Scientist: The target is a Betaproteobacteria non-heme iron oxygenase ferredoxin subunit: MNTNWTDLMPLTDSFEGEVVRVELANKNLAIYQINGKVYCTDNQCTHGNALLSDGVIDGYEIECPFHQGRFDIRDGRVMCDPAEKALKSYPILIKEDRIWVDLN

The starting nanobody, numbered sequentially, is: EVQLVESGGGLVQPGGSLRLSCAASGFTIGDIYMSWVRQAPGKGLEWVSYIYGEEGAINYADSVKGRFTISRDNSKNTLYLQMNSLRAEDTASYYCARGFDRKGRFGVWGQGTLVTVSS

Predicted structure:
Amino acid sequence: MNTNWTDLMPLTDSFEGEVVRVELANKNLAIYQINGKVYCTDNQCTHGNALLSDGVIDGYEIECPFHQGRFDIRDGRVMCDPAEKALKSYPILIKEDRIWVDLN
Amino acid sequence: EVQLVESGGGLVQPGGSLRLSCAASGFTIGDIYMSWVRQAPGKGLEWVSYIYGEEGAINYADSVKGRFTISRDNSKNTLYLQMNSLRAEDTASYYCARGFDRKGRFGVWGQGTLVTVSS
Repeated sequence: MNTNWTDLMPLTDSFEGEVVRVELANKNLAIYQINGKVYCTDNQCTHGNALLSDGVIDGYEIECPFHQGRFDIRDGRVMCDPAEKALKSYPILIKEDRIWVDLN
Repeated sequence: EVQLVESGGGLVQPGGSLRLSCAASGFTIGDIYMSWVRQAPGKGLEWVSYIYGEEGAINYADSVKGRFTISRDNSKNTLYLQMNSLRAEDTASYYCARGFDRKGRFGVWGQGTLVTVSS
């Protein structure tokens, strides 16, 4: 069912080893390409007022730029201190050469 | 271990055709970006084409559109590039790579296979 999918960005704007921000009316999202696959999480670090799109990717982990907490990009789980609360991760769908996300 | 091995390069006359192959091991290619990139002598890396996801979403650089065709055989875990109407400017080492990046920043790519287009 396609009614809950939100159009995010062209496939051609996602790059290996990079994270980009997509800002929607009620959501700020981080979009990653790691080992050829696209992932999506909330962009707000759960530890502080930092955006993960400004952070550093290391393997499947994203490091928050201010306090160096780490999260697994694939499912949002906490990987190290000082992070304590997981990120929300979202399913991705590819349609019409664009990346779509299920925010529900 | 993760590995990509290209083959199929060689010397060909202008207007000719070649088919490149890329055998992947250590990971499955069918649901990710896979790319062809090339490097002409003395030049930087140029992205050529990608195929992405189970749907097989495909894109090409303008310089090769209409002449090159990317494809894959998921049962053999192998990526292909069919190159037709070859020109001297297509002379390059051709690499397959996991992922998509226009600046050539790939973590996994093969040793390359040389294509020379010369009369």

Where does it sit?

Colleague: On a target surface spanning L11 to E18, Q33 to V38, and I94 to D97. Structures and outcomes alike are computed, without experimental confirmation.

Scientist: In the binder's CDR3, G99 grazes target E16, Q33 and G36, and R105 salt-bridges target E18. Does G99A with R105P outperform the start?

Colleague: No, predicted binding is far worse, with no reliable pose. Alanine may crowd the interface, or proline may distort the loop.

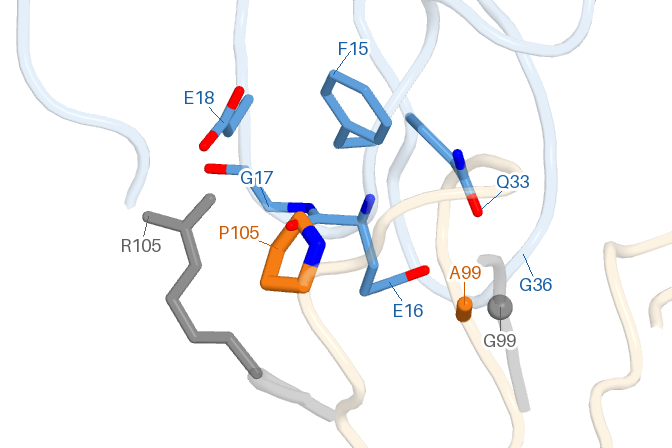
G99A and R105P overlaid on the earlier pose near E16 and E18, with old side chains gray, new ones orange and target residues blue. Here and below, any dashes link polar atoms that lie close in one sampled model; the text counts only contacts that most of the models share.

Scientist: In CDR2, Y50 rests against target L11 and T12, and Y52 against L11, V38 and I94. What do you expect from Y50S with Y52L?

Colleague: Much weaker predicted binding. No convincing pose emerges, perhaps because smaller side chains cannot cover that hydrophobic patch.

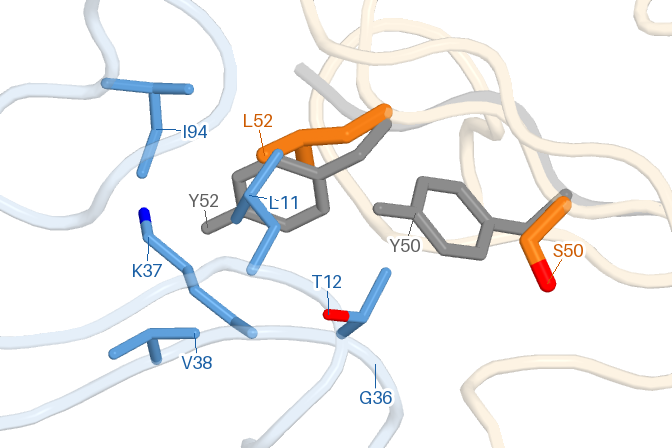
Y50S and Y52L overlaid on the earlier pose near L11, T12 and I94.

Scientist: Would D101S with R105K compromise the hold? Both original CDR3 residues lie by target E18, D101 sharing its charge and R105 pairing with it.

Colleague: Unlikely; the predicted hold tightens, making this the current lead. S101 brushes target F15, and K105 brushes E16. Relieving the repulsion may outweigh losing the salt bridge.

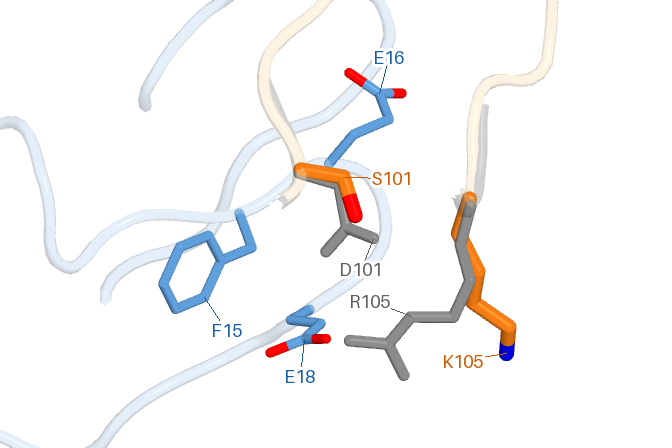
D101S and R105K near F15, E16 and E18.

Scientist: Keep or cut Y33L with K103Y? CDR1's Y33 touches target Q33 and G36 and hydrogen-bonds to L11's backbone; K103 skims target E18.

Colleague: Keep; predicted binding improves, so this becomes the current lead. L33 nestles against target L11 and G36, retaining a backbone bond to G36, while Y103 makes no lasting contact. Binder Y50 and Y52 gain hydrogen bonds to target D97, so leucine may let CDR2 settle better.

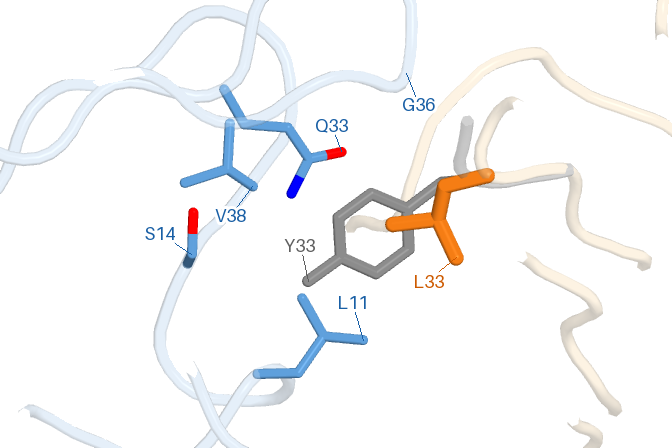
Y33L near L11, Q33 and G36.

Scientist: Does I32L with G56N beat the current lead? CDR1's I32 lies against target G36 and K37; CDR2's G56 has no steady partner.

Colleague: No, it is predicted to underperform. L32 loses target K37, and N56 contacts nothing consistently. Binder Y52 gives up its bonds to target D97, and Y50 leaves T12. New bonds from binder Y52 to V38 and N59 to D97 apparently don't compensate.

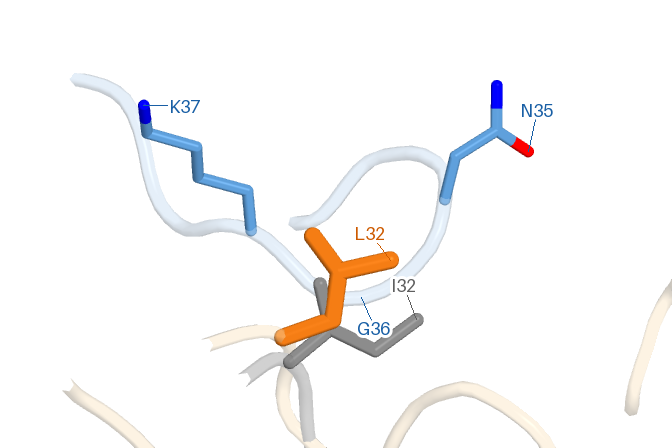
I32L near G36 and K37.

Scientist: What should Y50I with N59D do? Y50 touches target L11 and T12 and bonds to D97; CDR2's N59 grazes T12 and D97.

Colleague: Probably weaken binding greatly. I50 hardly reaches L11, and D59 presses a negative charge against D97. Both plausibly hurt, although binder R102 gains a bond to target T12.

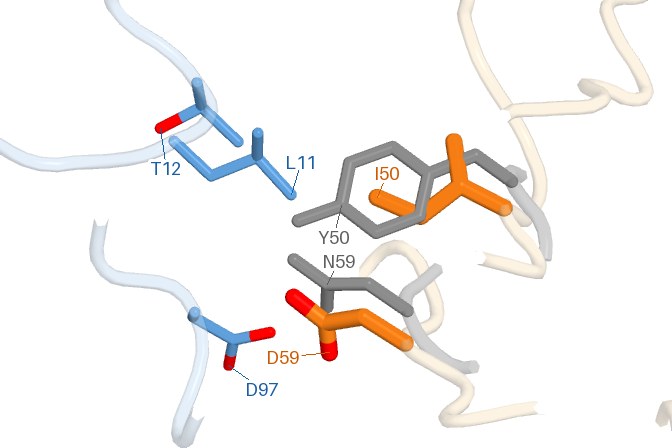
Y50I and N59D near L11, T12 and D97.

Scientist: Would I32V, L33Y, G99Y and G104H together loosen the hold? I32, L33 and G99 converge on target G36; G104 has no stable contact.

Colleague: Yes, severely in the prediction, leaving no trustworthy pose. Two added rings around G36 may be too bulky.

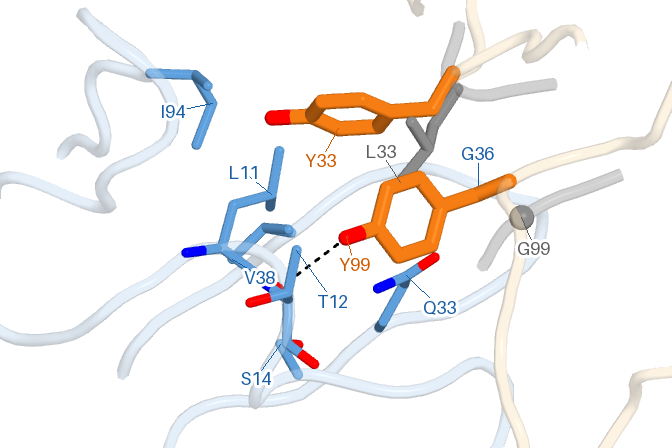
L33Y and G99Y near L11, Q33 and G36.

Scientist: Your call on Y52H with R98Y? Y52 touches target L11 and I94 and bonds to D97; CDR3's R98 leans on and hydrogen-bonds to target N35.

Colleague: Cut; predicted binding drops sharply. H52 retains only I94, and Y98 touches N35 without bonding. The missing hydrogen bonds may explain it.

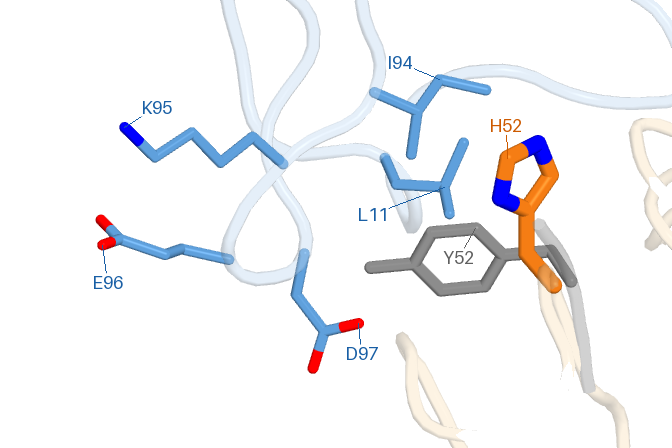
Y52H near L11, I94 and D97.

Scientist: Is I32L with K105R an improvement? I32 meets target G36 and K37, while K105 just reaches E16.

Colleague: No, it is predicted to be far worse, even though R105 restores the salt bridge to target E18. Both I32L variants lose the K37 contact and binder Y52's bonds to D97, suggesting that isoleucine's branching helps seat the binder.

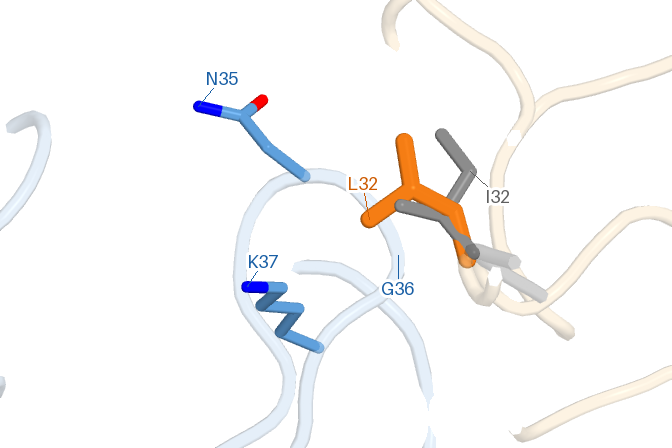
I32L beside N35, G36 and K37.

Scientist: What would you expect of L33T with G99R? L33 sits on target L11 and G36, and G99 skirts E16, Q33 and G36.

Colleague: A large predicted loss, with no dependable pose. Threonine offers less hydrophobic surface, and arginine may not fit where glycine sits.

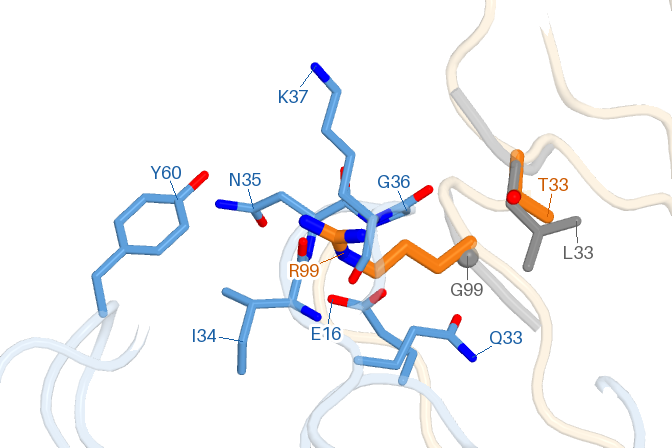
L33T and G99R overlaid on the earlier pose near E16, Q33 and G36.

Scientist: Would Y50D with G99S compromise binding? Y50 spans target L11, T12 and D97, and G99 lies by E16, Q33 and G36.

Colleague: Probably badly; the pose becomes uncertain. Aspartate removes the ring and could repel D97, though serine may contribute too.

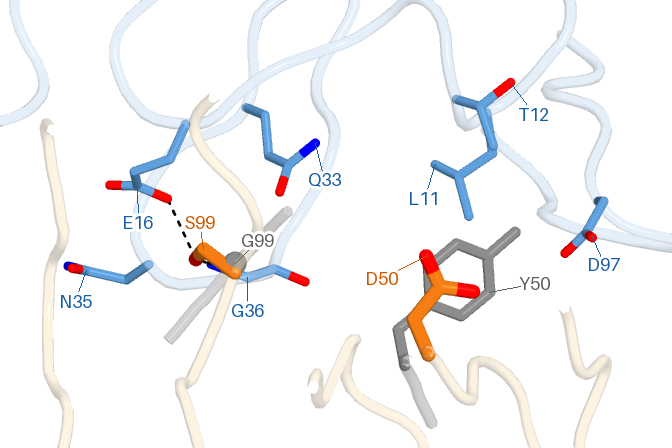
Y50D and G99S near L11, Q33 and D97.

Scientist: Keep or cut I58T, F100L, Y103K and F106H together? Only CDR3's F100 has steady contacts, touching target T12 and F15 and bonding through its backbone to E16 and Q33.

Colleague: Keep; modelled binding improves, giving a new current lead. L100 preserves the backbone bonds and trades F15 for L11, while the other three stay out of contact. Binder R102 gains a salt bridge to target E18, and N59 settles against D97. Leucine may suit the L11 patch, but its share is not isolated.

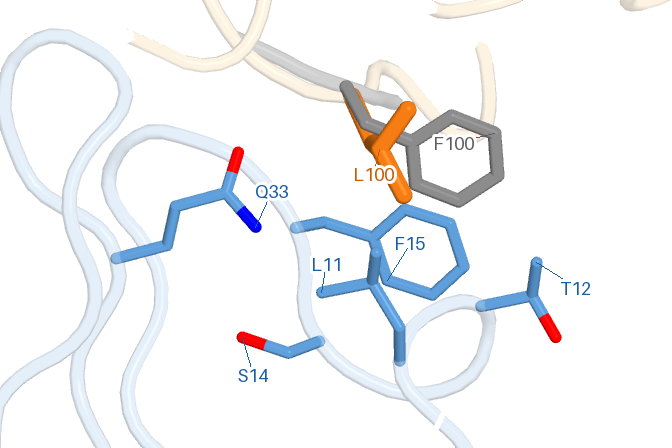
F100L near L11, T12 and F15.

Scientist: Does L33F with R102L outperform that? L33 contacts target L11 and G36; R102 lies along F15 and pairs with E18.

Colleague: No, it falls far short in the prediction. F33 keeps the same partners, and L102 keeps F15 but cannot salt-bridge. The lost charge or the added bulk could be responsible.

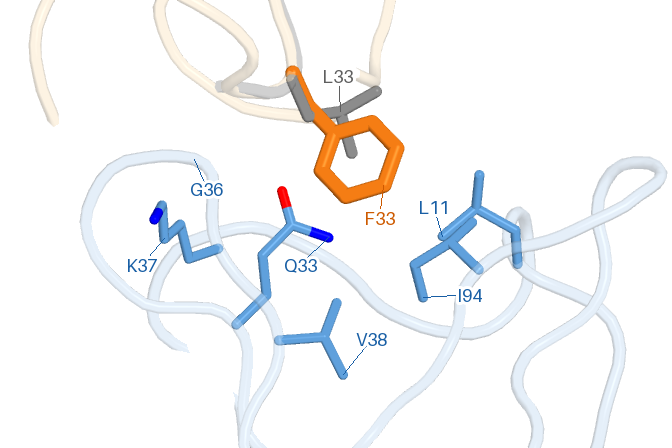
L33F near L11 and G36.

Scientist: What about Y50D, Y52E, R98K and R102Y? The tyrosines engage target L11 and D97, R98 holds N35, and R102 meets F15 and E18.

Colleague: Expect much weaker binding, and no credible pose. Two acids are probably ill suited to hydrophobic L11 and acidic D97.

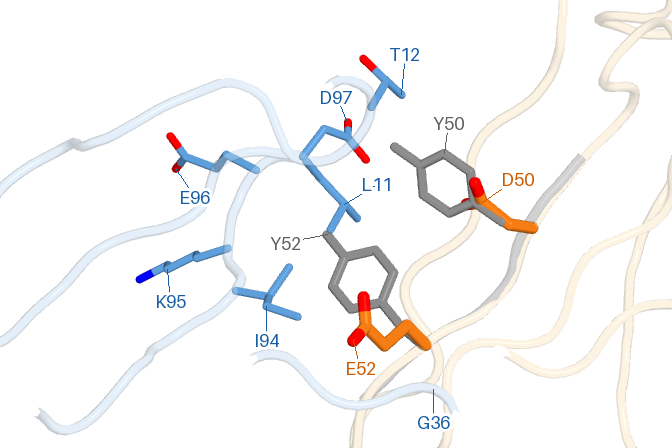
Y50D and Y52E overlaid on the earlier pose near L11 and D97.

Scientist: Would D31N with G99S weaken the hold? CDR1's D31 salt-bridges target K37, and G99 lightly touches E16, Q33 and G36.

Colleague: Yes, by a wide predicted margin. S99 bonds to E16 and G36's backbone, but N31 loses K37, and binder Y52 loses its bond to target D97. The missing charge may matter, or even serine may displace the binder.

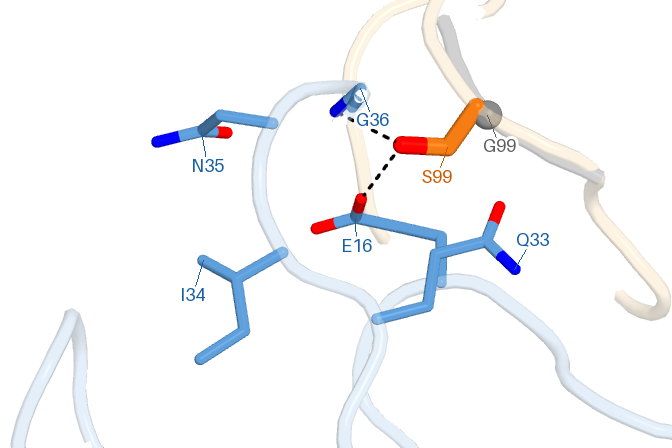
G99S near E16, Q33 and G36.

Scientist: Your verdict on I32N, L33D, Y50V and R98Q? The originals cover target L11, T12, N35 to K37, and D97.

Colleague: Cut; predicted binding is far poorer, and no pose is convincing. Making two hydrophobic CDR1 residues polar probably contributes.

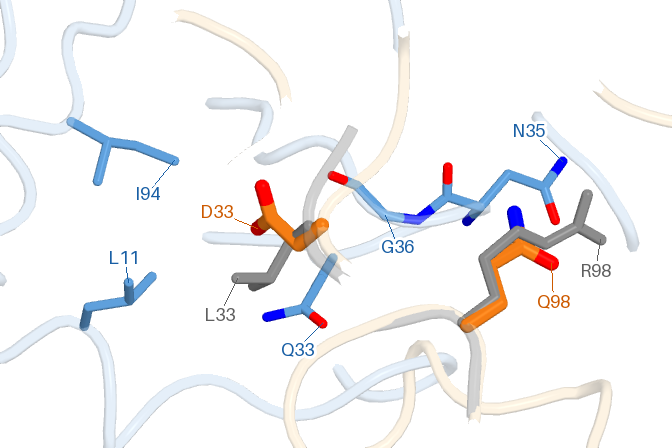
L33D and R98Q overlaid on the earlier pose near L11, N35 and G36.

Scientist: Does L33F with S101A surpass the current lead? L33 rests on target L11 and G36, and S101 brushes F15.

Colleague: No, it is predicted to trail badly. A101 still brushes F15. F33 additionally reaches target I94, but binder L100 shifts from L11 to F15, suggesting that the ring crowds it out.

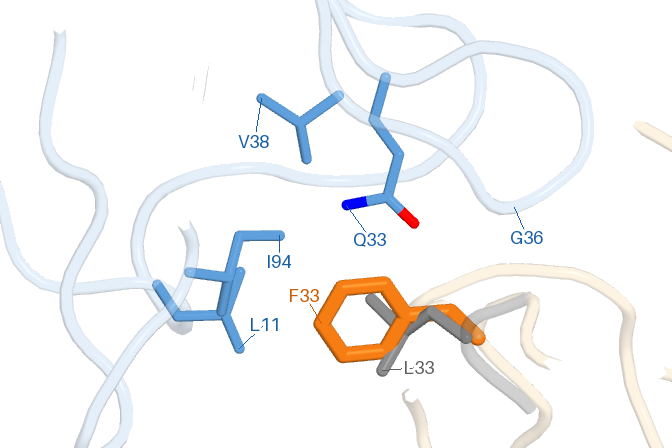
L33F near L11, G36 and I94.

Scientist: What should L33Y with L100F do? Both leucines touch target L11, with L33 also on G36 and L100 on T12.

Colleague: Probably weaken binding substantially. The backbone bonds survive and Y33 adds target Q33, but F100 leaves L11 for F15. This supports the leucines as a pair without separating them.

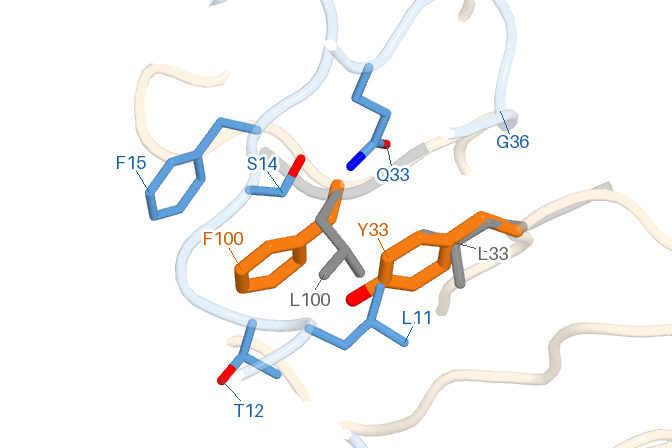
L33Y and L100F near L11, F15 and Q33.

Scientist: Would D31G, R98K, G99A and L100I compromise the hold? D31 pairs with target K37, R98 bonds to N35, G99 grazes G36, and L100 covers L11 and T12.

Colleague: Very likely, and heavily; no reliable pose remains. Losing the salt bridge while reshaping three consecutive CDR3 residues may be too disruptive.

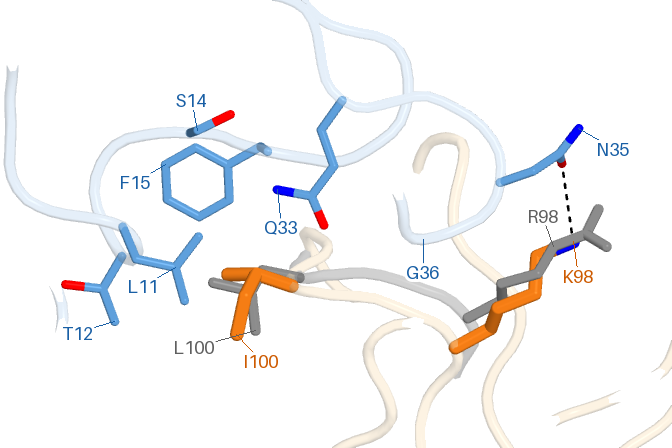
R98K and L100I near L11, T12 and N35.

Scientist: Which design is best overall?

Colleague: The one carrying Y33L, I58T, F100L, D101S, R105K and F106H. It has a confident modelled interface and far better predicted binding than the start: EVQLVESGGGLVQPGGSLRLSCAASGFTIGDILMSWVRQAPGKGLEWVSYIYGEEGATNYADSVKGRFTISRDNSKNTLYLQMNSLRAEDTASYYCARGLSRKGKHGVWGQGTLVTVSS

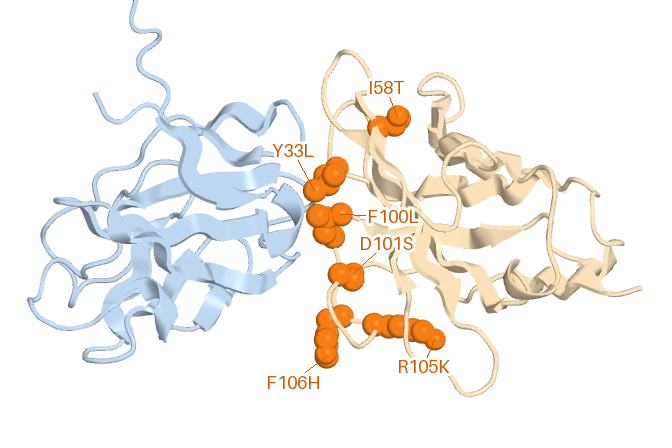
The final complex, target pale blue and binder pale orange, with changed side chains as orange spheres.

Scientist: So what does this target want?

Colleague: The predictions favor leucines at binder positions 33 and 100, sharing target L11 and making backbone bonds to G36 and E16. They favor tyrosines at 50 and 52, which combine hydrophobic cover with hydrogen bonds to target D97. Around these, binder D31 and I32 engage target K37, R98 bonds to N35, and R102 pairs with E18.

They disfavor rings at binder position 33, acids facing target E18 or D97, and anything larger than glycine at binder position 99. Every mutation comes with others, so these preferences remain inferences.